# Fitting an Antibody to TTC32, Residue by Residue

The target is tetratricopeptide repeat domain 32 (TTC32).

Target sequence: MEGRQEQERQKTLALAQARFQKGEYIEAEALYSAYIRQCACAAAVGTSPRSKCSPKDLATAYNNRGQIKYFRVDFDDAMDDYTSAIQVQPNFEVPYYNRGLILYRLGYFDEALEDFKKVLDLNPGFHDATLSSKQTILDKEEKQRRNPKKKSLKNLT

Starting binder, an antibody Fv with heavy chain (HC) and light chain (LC), each numbered sequentially: VH: QVQLLESGGGLVQPGGSLRLSCAASGFTDESLEMSWVRQAPGKGLEWVSGILLFVDTTYYADSVKGRFTISRDNSKNTLYLQMNSLRAEDTAVYYCARGGFESVSTHAFAYWGQGTLVTVSS VL: QSVLTQPPSASGTPGQRVTISCSGSSSKFRIMRISWYQQLPGTAPKLLIYKNNKRPSGVPDRFSGSKSGTSASLAISGLQSEDEADYYCSARVNPGSLLVFGGGTKLTVL

Co-folded model of the target and the binder:
Amino acid sequence: MEGRQEQERQKTLALAQARFQKGEYIEAEALYSAYIRQCACAAAVGTSPRSKCSPKDLATAYNNRGQIKYFRVDFDDAMDDYTSAIQVQPNFEVPYYNRGLILYRLGYFDEALEDFKKVLDLNPGFHDATLSSKQTILDKEEKQRRNPKKKSLKNLT
Amino acid sequence: QVQLLESGGGLVQPGGSLRLSCAASGFTDESLEMSWVRQAPGKGLEWVSGILLFVDTTYYADSVKGRFTISRDNSKNTLYLQMNSLRAEDTAVYYCARGGFESVSTHAFAYWGQGTLVTVSS
Amino acid sequence: QSVLTQPPSASGTPGQRVTISCSGSSSKFRIMRISWYQQLPGTAPKLLIYKNNKRPSGVPDRFSGSKSGTSASLAISGLQSEDEADYYCSARVNPGSLLVFGGGTKLTVL
């Protein structure tokens, strides 16, 4: 029973990944959700540690479902899935990066920089996080330059 | 029908040890997280430790890290908190709390036990 | 490192609407999901609100939650004497490891 359940979970995840790669997002999202439910059911009473899901696989399922939600501009729901991926696997840098991108797009530059810093702490070679950090700093400085504390008196005359 | 029942509280001297148990029964929801939350007499709620049931990842508040160990016994559907090197400030009612299906992403606990009292005094 | 701040007390009369605030000092408050718990005297906490504004089954719709900027609120409309309790806000602060509670608000129904 336990070996068959693990095989079923791995088939569900593999199919979700295949649908995701083809851009079949409605079906991919349903399959990632089913995989997550299967992992929760496997945590039920009385089974060996082998019946549990891999933290990396589960974090991947949450992260990829979050990306599907991001594509349809469901940023709050996407951030919830990225945060769940982080909770399951705190040393997986990808969801921190993806959440940082949402925060950057929303103009929350300090919050985005915190997530990008965590990416680089976990993986110093994550080049996109280095670039995104630099761009976020520039945009934060430009926002401050555009919005001075006092209006120019020249514009009033 | 659903129940969380804590046990193992009592009176202990500073530096002593206790093991708390939380027996879960009747759950049909797929939960991803259980936690211990404590409340000192006349004070507010304080999260102590949590475990993700499906992957056995554990985490601890800084105030208890290195002294407390959360664990579970899948065969008995029971959560444990091993408390070592107890201090007076650990005196509290200890609650077992359990999330619902989506609680990992929302950080909410839908189910609570009634609590067990731990008193640490000379 | 984040602290959720609540007023220590609130009061109202039956039928009134009362709000209880929860403010965060963390830069991550915007991405936090706020939960609210009711604790009646001598009892365990009960979940009222999760995900900022969602009610679990069995919670009356006179309880509502909201969140904006650096603050979240629990609103109780049609205040009843049975609502006299302690109320706690809660959120997860860092990735999967730290859950925090506000200091609690004692609601008195006059």
């Amino acid at each position: 029973m336990e070996g068959r359940q693990e095989q079923e979970r791995q088939k569900t995840l593999a199919l979700a990944q295949a649908r995701f790669q083809k851009g079949e997002y409605i079906e991919a999202e349903a399959l990632y959700s089913a995989y997550i439910r299967q992992c929760a059911c496997a945590a039920a009473v009385g089974t060996s540690p082998r019946s549990k899901c891999s933290p990396k696989d589960l974090a991947t399922a949450y992260n990829n479902r979050g990306q599907i939600k991001y594509f349809r501009v469901d940023f709050d729901d996407a951030m919830d899935d990225y945060t769940s991926a982080i909770q399951v696997q705190p040393n997986f840098e990808v969801p921190y990066y993806n959440r940082g991108l949402i925060l950057y797009r929303l103009g929350y530059f300090d919050e985005a920089l915190e997530d990008f810093k965590k990416v680089l702490d976990l993986n110093p070679g994550f080049h996109d996080a280095t670039l995104s950090s630099k761009q976020t700093i520039l945009d934060k400085e430009e926002k401050q330059r555009r919005n001075p504390k006092k209006k120019s008196l020249k514009n009033l005359t | 029908q659903v129940q969380l029942l804590e046990s193992g509280g009592g009176l202990v001297q500073p530096g002593g040890s206790l093991r708390l148990s939380c027996a879960a029964s009747g759950f049909t929801d797929e939960s991803l997280e259980m936690s211990w939350v404590r409340q000192a007499p006349g004070k507010g709620l304080e999260w102590v430790s949590g475990i993700l049931l499906f992957v056995d990842t554990t985490y601890y508040a800084d105030s208890v890290k290195g002294r407390f160990t959360i664990s579970r016994d899948n065969s008995k559907n029971t959560l444990y908190l091993q408390m070592n090197s107890l201090r007076a400030e650990d005196t509290a009612v200890y609650y077992c709390a359990r999330g619902g299906f989506e609680s990992v992403s929302t950080h909410a606990f839908a189910y609570w036990g009634q609590g067990t009292l731990v008193t640490v005094s000379s | 490192q984040s602290v959720l701040t609540q007023p220590p007390s609130a009061s109202g009369t039956p039928g009134q609407r009362v709000t209880i605030s929860c403010s965060g000092s963390s830069s991550k408050f915007r991405i936090m999901r706020i939960s609210w718990y009711q604790q009646l005297p001598g009892t365990a906490p009960k979940l009222l609100i999760y995900k900022n504004n969602k009610r679990p089954s069995g919670v009356p719709d006179r309880f509502s939650g909201s969140k904006s900027g650096t603050s979240a609120s629990l609103a109780i409309s049609g205040l009843q004497s049975e609502d006299e309790a302690d109320y706690y806000c809660s959120a997860r602060v860092n990735p999967g490891s730290l859950l925090v509670f506000g200091g609690g608000t004692k609601l008195t129904v006059l």

Every structure and binding effect here is computed from models, and none has been tested in the laboratory.

## 1. HC p.Glu30Ile with HC p.Leu53Gly

Problem: How would you describe the impact of HC p.Glu30Ile plus HC p.Leu53Gly on binding?

Solution: Negative, most likely, so the starting binder remains the template. HC Glu30 packs against the target's Ala40 and Cys41, while Ile30 keeps only Ala40. HC Leu53 sits at the margin near Ala43 and Lys52, and Gly53 keeps only a trace of Ala43. LC Arg33 also loses its salt bridge with Asp76. The thinner contact may explain the result, but the two edits can't be separated.

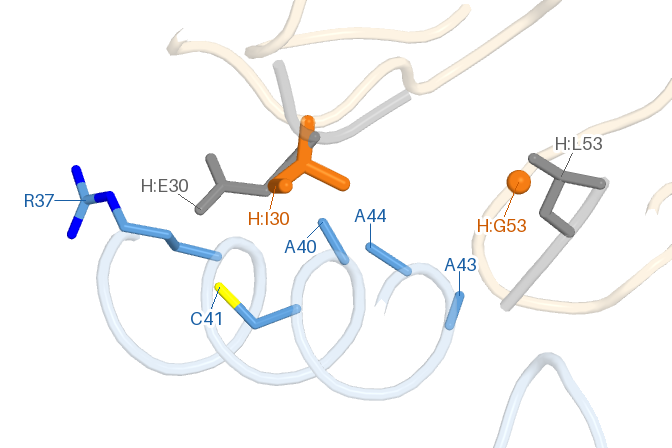
Close-up of HC p.Glu30Ile and p.Leu53Gly, with old side chains gray, new ones orange, and target Arg37, Ala40, Cys41, Ala43 and Ala44 blue. Each close-up shows one of several predicted models, with close polar atoms joined by dashes; the text goes by what most predictions agree on, which may be fewer bonds.

## 2. HC p.Ser105Val

Problem: Evaluate how HC p.Ser105Val affects this binder compared with the template.

Solution: It probably matches the template, which stays in place. HC Ser105 packs on the target's Asp80. Val105 does too, adds packing on Thr83 and Ser84, and makes a hydrogen bond to Ser84 through its own backbone. The extra contact may be offset by placing a nonpolar side chain among polar neighbors.

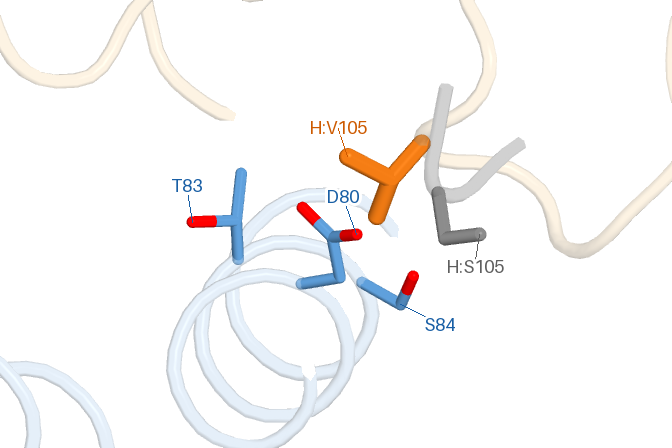
Close-up of HC p.Ser105Val with target Asp80, Thr83 and Ser84.

## 3. HC p.Phe54Ala

Problem: Is HC p.Phe54Ala harmful or helpful to the complex with the target?

Solution: Helpful, by prediction, and this design becomes the template. HC Phe54 packs on the target's Cys39, Leu58 and Val88. Ala54 keeps only Cys39, along with the backbone-to-backbone hydrogen bond with Cys53. Meanwhile the neighboring HC Val55 gains packing on Cys53 and Leu58, and the HC Ser105 side chain gains a hydrogen bond to the backbone of Asp80. A smaller side chain at 54 probably gives Val55 room to settle.

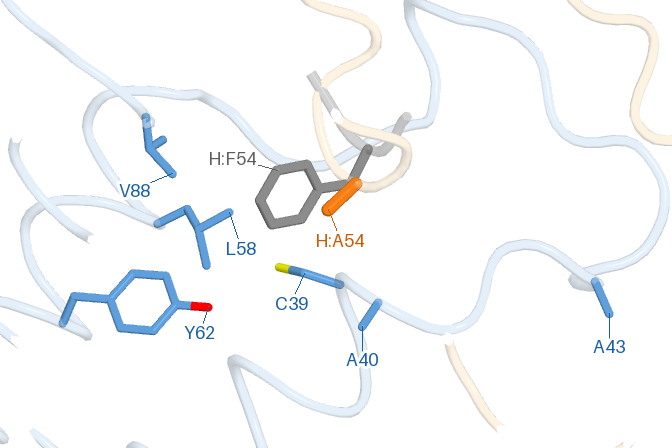
Close-up of HC p.Phe54Ala with target Cys39, Ala40, Ala43, Leu58, Tyr62 and Val88.

## 4. HC p.Phe101Tyr, HC p.Ser105Val, LC p.Pro95Glu and LC p.Gly96Pro

Problem: Is the combination of HC p.Phe101Tyr, HC p.Ser105Val, LC p.Pro95Glu and LC p.Gly96Pro a neutral change as far as binding goes?

Solution: Yes, neutral by prediction; the template is unchanged. HC Phe101 packs on the target's Ile36, Arg37 and Ala40, and Tyr101 loses all three. Val105 keeps packing on Thr83 and Ser84 but gives up Ser105's hydrogen bonds. LC Glu95 still packs on Ile86 and gains a salt bridge with Arg99, yet it lies near the like-charged Asp115. LC position 96 goes from marginal contact to none. Gains and losses may simply cancel.

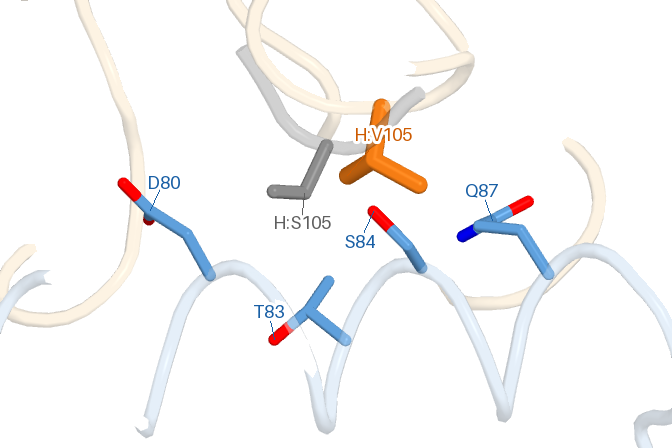
Close-up of HC p.Ser105Val with target Asp80, Thr83, Ser84 and Gln87.

## 5. HC p.Phe101Asp with HC p.Ser105Leu

Problem: Could you describe how the variant with HC p.Phe101Asp and HC p.Ser105Leu fares against the target compared with the template?

Solution: It is predicted to fare better, and it becomes the template. Asp101 gives up Phe101's packing on the target's Ile36, Arg37 and Ala40. Leu105 keeps the backbone hydrogen bond to Ser84 and packs on that residue, though Ser105's side-chain hydrogen bonds go. Nearby, HC Ser103 gains a backbone hydrogen bond to Tyr62 and a side-chain one to Arg65. These new polar contacts may outweigh the losses, but neither edit can claim the gain alone.

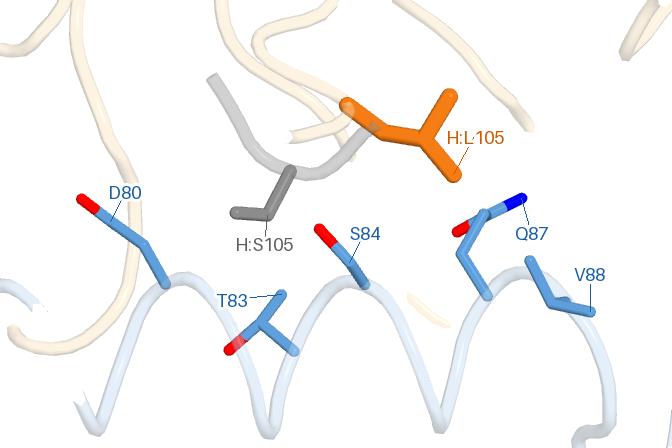
Close-up of HC p.Ser105Leu with target Asp80, Thr83, Ser84, Gln87 and Val88.

## 6. HC p.Leu32Thr, LC p.Lys51Asn, LC p.Ser97Thr and LC p.Leu98Pro

Problem: Hypothetically, would HC p.Leu32Thr, LC p.Lys51Asn, LC p.Ser97Thr and LC p.Leu98Pro together make this binder worse at binding the target or better?

Solution: Much worse, by prediction, so the template stays. HC Leu32 packs on the target's Ala40, and Thr32 does not. LC Lys51 forms a salt bridge with Asp80, and Asn51 makes no steady contact. LC 97 and 98 contribute little before or after. The modelled binder also shifts, and HC Ser103 loses both its hydrogen bonds. Losing a positive charge opposite Asp80 may matter, though this design doesn't isolate it.

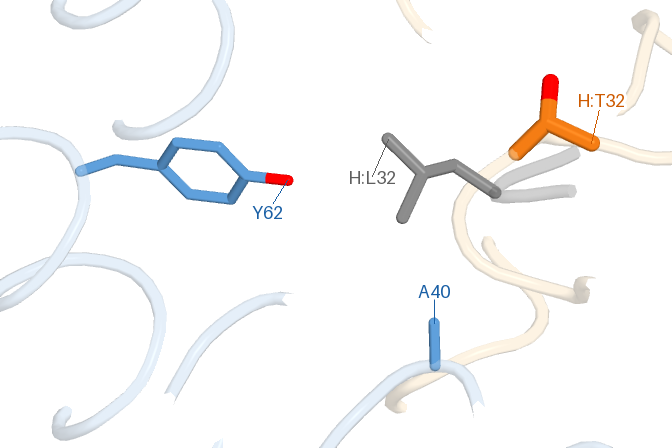
Close-up of HC p.Leu32Thr with target Ala40 and Tyr62.

## 7. HC p.Glu30Ser, HC p.Glu102Asp, LC p.Ile31Phe and LC p.Arg92Asn

Problem: How would you describe the impact of HC p.Glu30Ser, HC p.Glu102Asp, LC p.Ile31Phe and LC p.Arg92Asn on binding?

Solution: Negligible, most likely, and the template stays. Ser30 keeps the packing on the target's Ala40 and Cys41, and HC 102 touches nothing in either form. LC Ile31 packs on Met79 and Leu103; Phe31 adds Leu106 and Tyr108. LC Arg92's packing on Thr83 and Gln87 fades with Asn92, and LC Arg30 loses its salt bridge with Glu111. Added nonpolar contact probably balances the lost charge pairing.

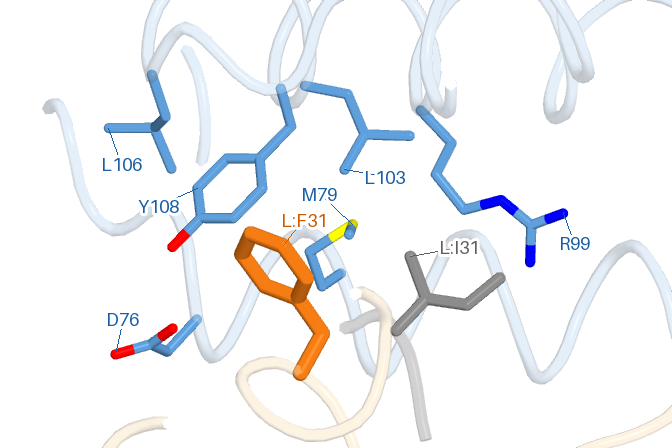
Close-up of LC p.Ile31Phe with target Asp76, Met79, Arg99, Leu103, Leu106 and Tyr108.

## 8. HC p.Leu32Asn, HC p.Asp56Trp, HC p.Thr57Lys and HC p.His107Ser

Problem: Evaluate how HC p.Leu32Asn, HC p.Asp56Trp, HC p.Thr57Lys and HC p.His107Ser affect this binder compared with the template.

Solution: The design probably outperforms the template and replaces it. HC Asp56 packs only on the target's Lys52, while Trp56 also covers Ser48 and Pro49. Thr57 has no steady contact, but the Lys57 side chain makes a hydrogen bond to the backbone of Val88. Asn32 loses Leu32's packing on Ala40, and HC 107 goes from marginal contact to none. The broad aromatic surface of Trp56 may help, but the four edits are untested apart.

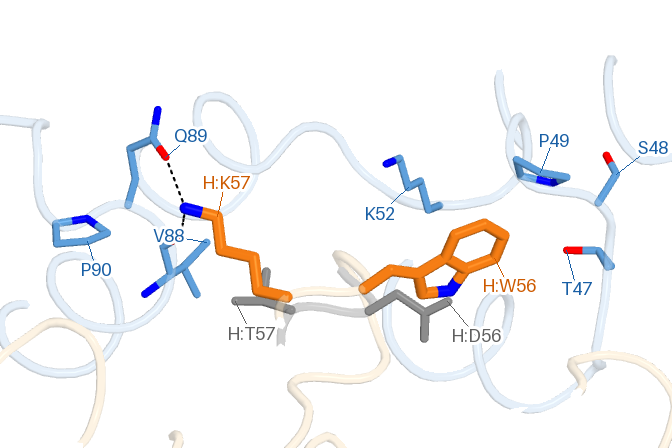
Close-up of HC p.Asp56Trp and p.Thr57Lys with target Thr47, Ser48, Pro49, Lys52, Val88, Gln89 and Pro90.

## 9. HC p.Glu30Ile, HC p.Val104Ser, LC p.Ser27Tyr and LC p.Arg30Trp

Problem: Is the set HC p.Glu30Ile, HC p.Val104Ser, LC p.Ser27Tyr and LC p.Arg30Trp harmful or helpful to the complex with the target?

Solution: Harmful, and by a large predicted margin; the template stays. Ile30 keeps the packing on the target's Ala40 and Cys41. Ser104 still packs on Asp80 and adds a hydrogen bond to Asp81. LC Tyr27 packs on Glu114 where Ser27 made a hydrogen bond. LC Trp30 keeps its packing but replaces Arg30's salt bridge to Glu111 with a hydrogen bond. Losing that charge pair may contribute, but the contacts don't account for so large a drop.

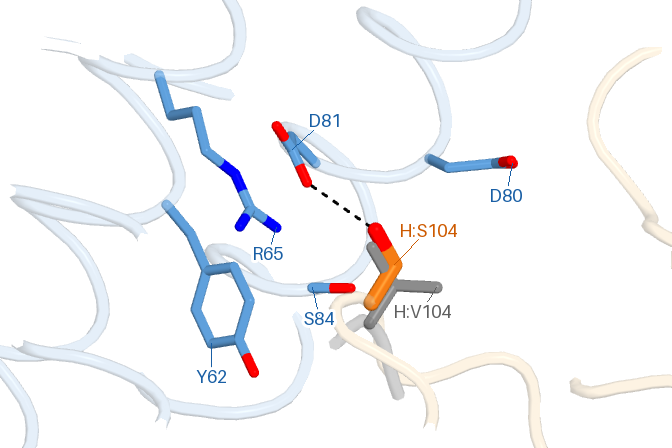
Close-up of HC p.Val104Ser with target Tyr62, Arg65, Asp80, Asp81 and Ser84.

## 10. HC p.Glu30Asp, HC p.Trp56Asp, HC p.Val104Thr and HC p.Leu105Pro

Problem: Is the combination of HC p.Glu30Asp, HC p.Trp56Asp, HC p.Val104Thr and HC p.Leu105Pro a neutral change as far as binding goes?

Solution: No, it's detrimental by prediction, and the template stays. Asp30 trades packing on the target's Ala40 and Cys41 for a salt bridge with Arg37. Asp56 keeps Lys52 but loses Ser48 and Pro49. Thr104 swaps packing on Asp80 for a hydrogen bond to Arg65, while HC Ser103 loses its own bond there. Pro105 packs on Tyr62 and Ser84 but loses Leu105's backbone hydrogen bond to Ser84. The reduced contact at 56 and 105 may outweigh the new salt bridge.

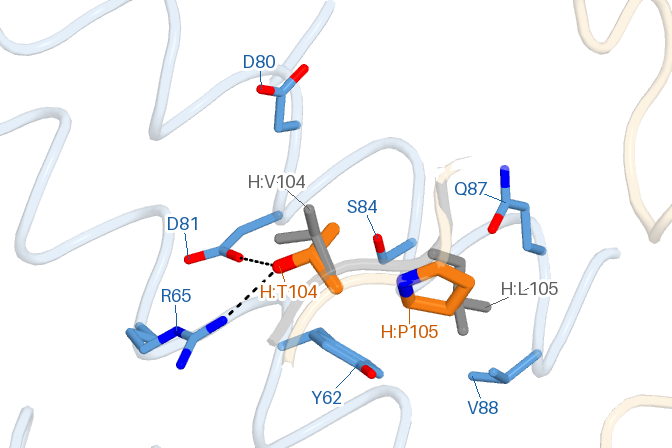
Close-up of HC p.Val104Thr and p.Leu105Pro with target Tyr62, Arg65, Asp80, Asp81, Ser84, Gln87 and Val88.

## 11. LC p.Lys51Asn

Problem: Could you describe how the LC p.Lys51Asn variant fares against the target compared with the template?

Solution: It is predicted to fare far worse, so the template stays. LC Lys51 forms a salt bridge with the target's Asp80; Asn51 manages only a hydrogen bond to it. HC Val55 also loses its packing on Cys53. Asn is polar but uncharged, so it probably can't replace the attraction between Lys and an acidic residue.

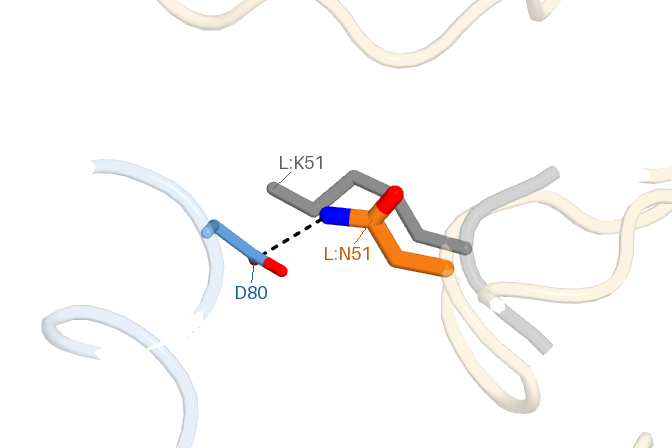
Close-up of LC p.Lys51Asn with target Asp80.

## 12. HC p.Lys57Tyr with LC p.Arg33Lys

Problem: Hypothetically, would HC p.Lys57Tyr plus LC p.Arg33Lys make this binder worse at binding the target or better?

Solution: Worse, by prediction; the template stays. Tyr57 packs on the target's Pro55 but loses Lys57's hydrogen bond to the backbone of Val88. LC Lys33 keeps Arg33's salt bridges with Asp76 and Asp80 but not the hydrogen bond to the backbone of Asp76. HC Val55 loses Cys53 and Leu58. The missing hydrogen bonds may explain the decline, with the share of each edit unknown.

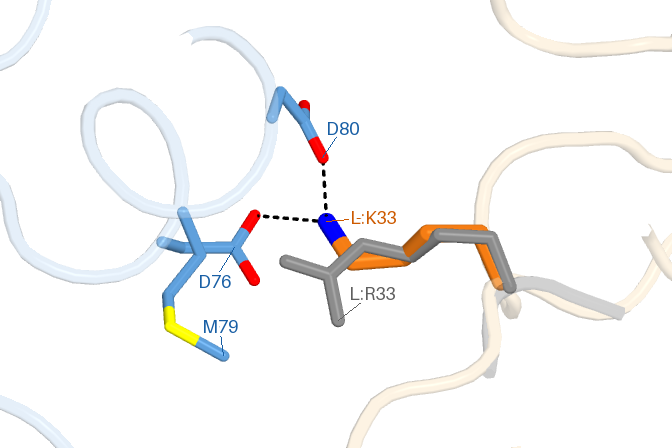
Close-up of LC p.Arg33Lys with target Asp76, Met79 and Asp80.

## 13. HC p.Val55Glu

Problem: How would you describe the impact of HC p.Val55Glu on binding?

Solution: Strongly negative, most likely, and the template stays. HC Val55 packs on the target's Cys53, Pro55 and Leu58. With Glu55 the model settles on no reliable placement, so its new contacts can't be read. A charged side chain is probably a poor match for this largely nonpolar pocket.

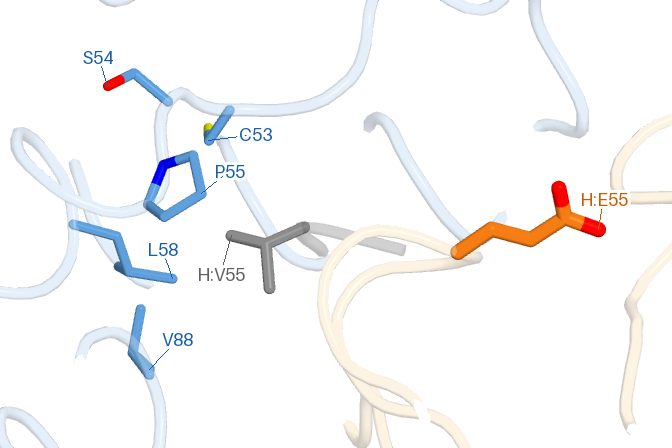
Close-up of HC p.Val55Glu, laid onto the earlier design's pose, with target Cys53, Ser54, Pro55, Leu58 and Val88.

## 14. HC p.Tyr59Trp with HC p.Leu105Val

Problem: Evaluate how HC p.Tyr59Trp plus HC p.Leu105Val affects this binder compared with the template.

Solution: It probably underperforms the template by a wide margin, so the template stays. The HC Tyr59 side chain makes a hydrogen bond to the backbone of the target's Gln87, where Trp59 has only marginal contact. Val105 packs on Thr83, Ser84 and Gln87 but loses Leu105's backbone hydrogen bond to Ser84. HC Ser103 loses its bonds to Tyr62 and Arg65. The lost hydrogen bonds may drive the drop, but the edits aren't separated.

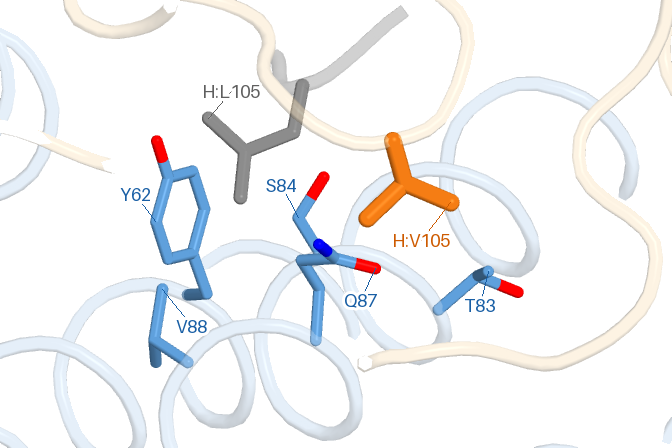
Close-up of HC p.Leu105Val with target Tyr62, Thr83, Ser84, Gln87 and Val88.

## 15. HC p.Leu53Tyr with LC p.Asn94Tyr

Problem: Is the pair HC p.Leu53Tyr and LC p.Asn94Tyr harmful or helpful to the complex with the target?

Solution: Harmful, with a large predicted loss; the template stays. HC 53 remains marginal, near the target's Ala43, in both forms. LC Asn94 only grazes Gln87, while Tyr94 packs on Ile86 and Arg99 and adds a hydrogen bond to Arg99. On contacts alone this looks like a gain, so they don't explain the result.

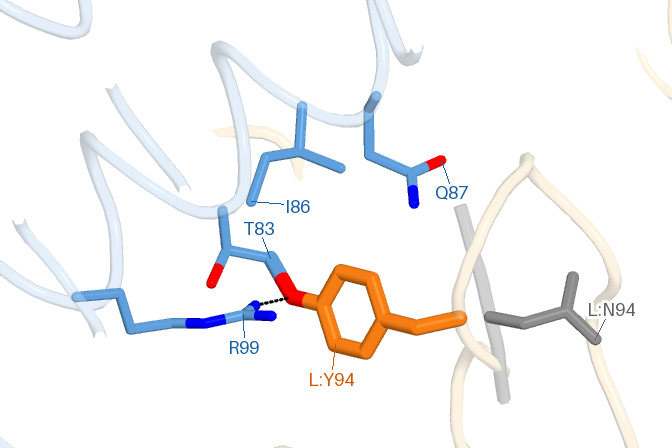
Close-up of LC p.Asn94Tyr with target Thr83, Ile86, Gln87 and Arg99.

## 16. HC p.Asn32Arg, HC p.Val55Leu, HC p.Val104Ala and LC p.Ser97Thr

Problem: Is the combination of HC p.Asn32Arg, HC p.Val55Leu, HC p.Val104Ala and LC p.Ser97Thr a neutral change as far as binding goes?

Solution: No, it's highly detrimental by prediction, and the template stays. In the template, HC Val55 packs on the target's Cys53, Pro55 and Leu58, HC Val104 packs on Asp80, and HC Asn32 and LC Ser97 are marginal. The variant has no dependable modelled placement, so its contacts can't be compared. The larger Leu55 may crowd its pocket, but no single edit can be blamed.

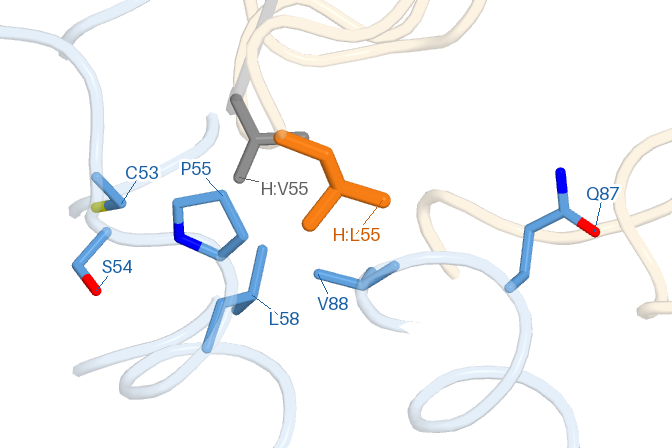
Close-up of HC p.Val55Leu, laid onto the earlier design's pose, with target Cys53, Ser54, Pro55, Leu58, Gln87 and Val88.

## The final template

The overall best is the template set by design 8, predicted to bind far better than the starting binder. It carries HC p.Leu32Asn, p.Phe54Ala, p.Asp56Trp, p.Thr57Lys, p.Phe101Asp, p.Ser105Leu and p.His107Ser.

Final binder sequence: VH: QVQLLESGGGLVQPGGSLRLSCAASGFTDESNEMSWVRQAPGKGLEWVSGILLAVWKTYYADSVKGRFTISRDNSKNTLYLQMNSLRAEDTAVYYCARGGDESVLTSAFAYWGQGTLVTVSS VL: QSVLTQPPSASGTPGQRVTISCSGSSSKFRIMRISWYQQLPGTAPKLLIYKNNKRPSGVPDRFSGSKSGTSASLAISGLQSEDEADYYCSARVNPGSLLVFGGGTKLTVL

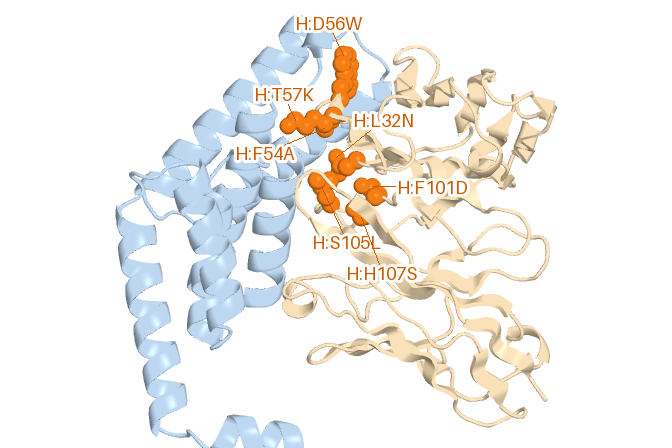
The whole final complex, with the target pale blue, the binder pale orange, and side chains that differ from the start shown as orange spheres.

## What this target wants from a binder

The clearest lessons come from edits made alone. The predictions favor a positive charge at LC 51, facing the target's Asp80; uncharged Asn is costly there. They favor a small side chain at HC 54, where Ala beats Phe, and a compact nonpolar one at HC 55, against Cys53, Pro55 and Leu58. An acid at 55 is best avoided.

Other lessons rest on combined edits and stay tentative. Trp at HC 56 and Lys at HC 57 arrive in an improved design, and designs that replace either fare worse. HC Tyr59, LC Arg30 and LC Arg33 supply hydrogen bonds or salt bridges, and each is replaced only in designs that decline, so keeping them is the cautious choice. At HC 105, Leu arrives with a gain, Val alone is neutral against Ser, and Pro appears in a weaker design. HC 101 seems not to need its original aromatic contact.

Added contact is no guarantee: Tyr at LC 94 gains several, yet its design falls sharply. The predictions favor matching charge to the acidic patch and size to the nonpolar pocket over simply filling space.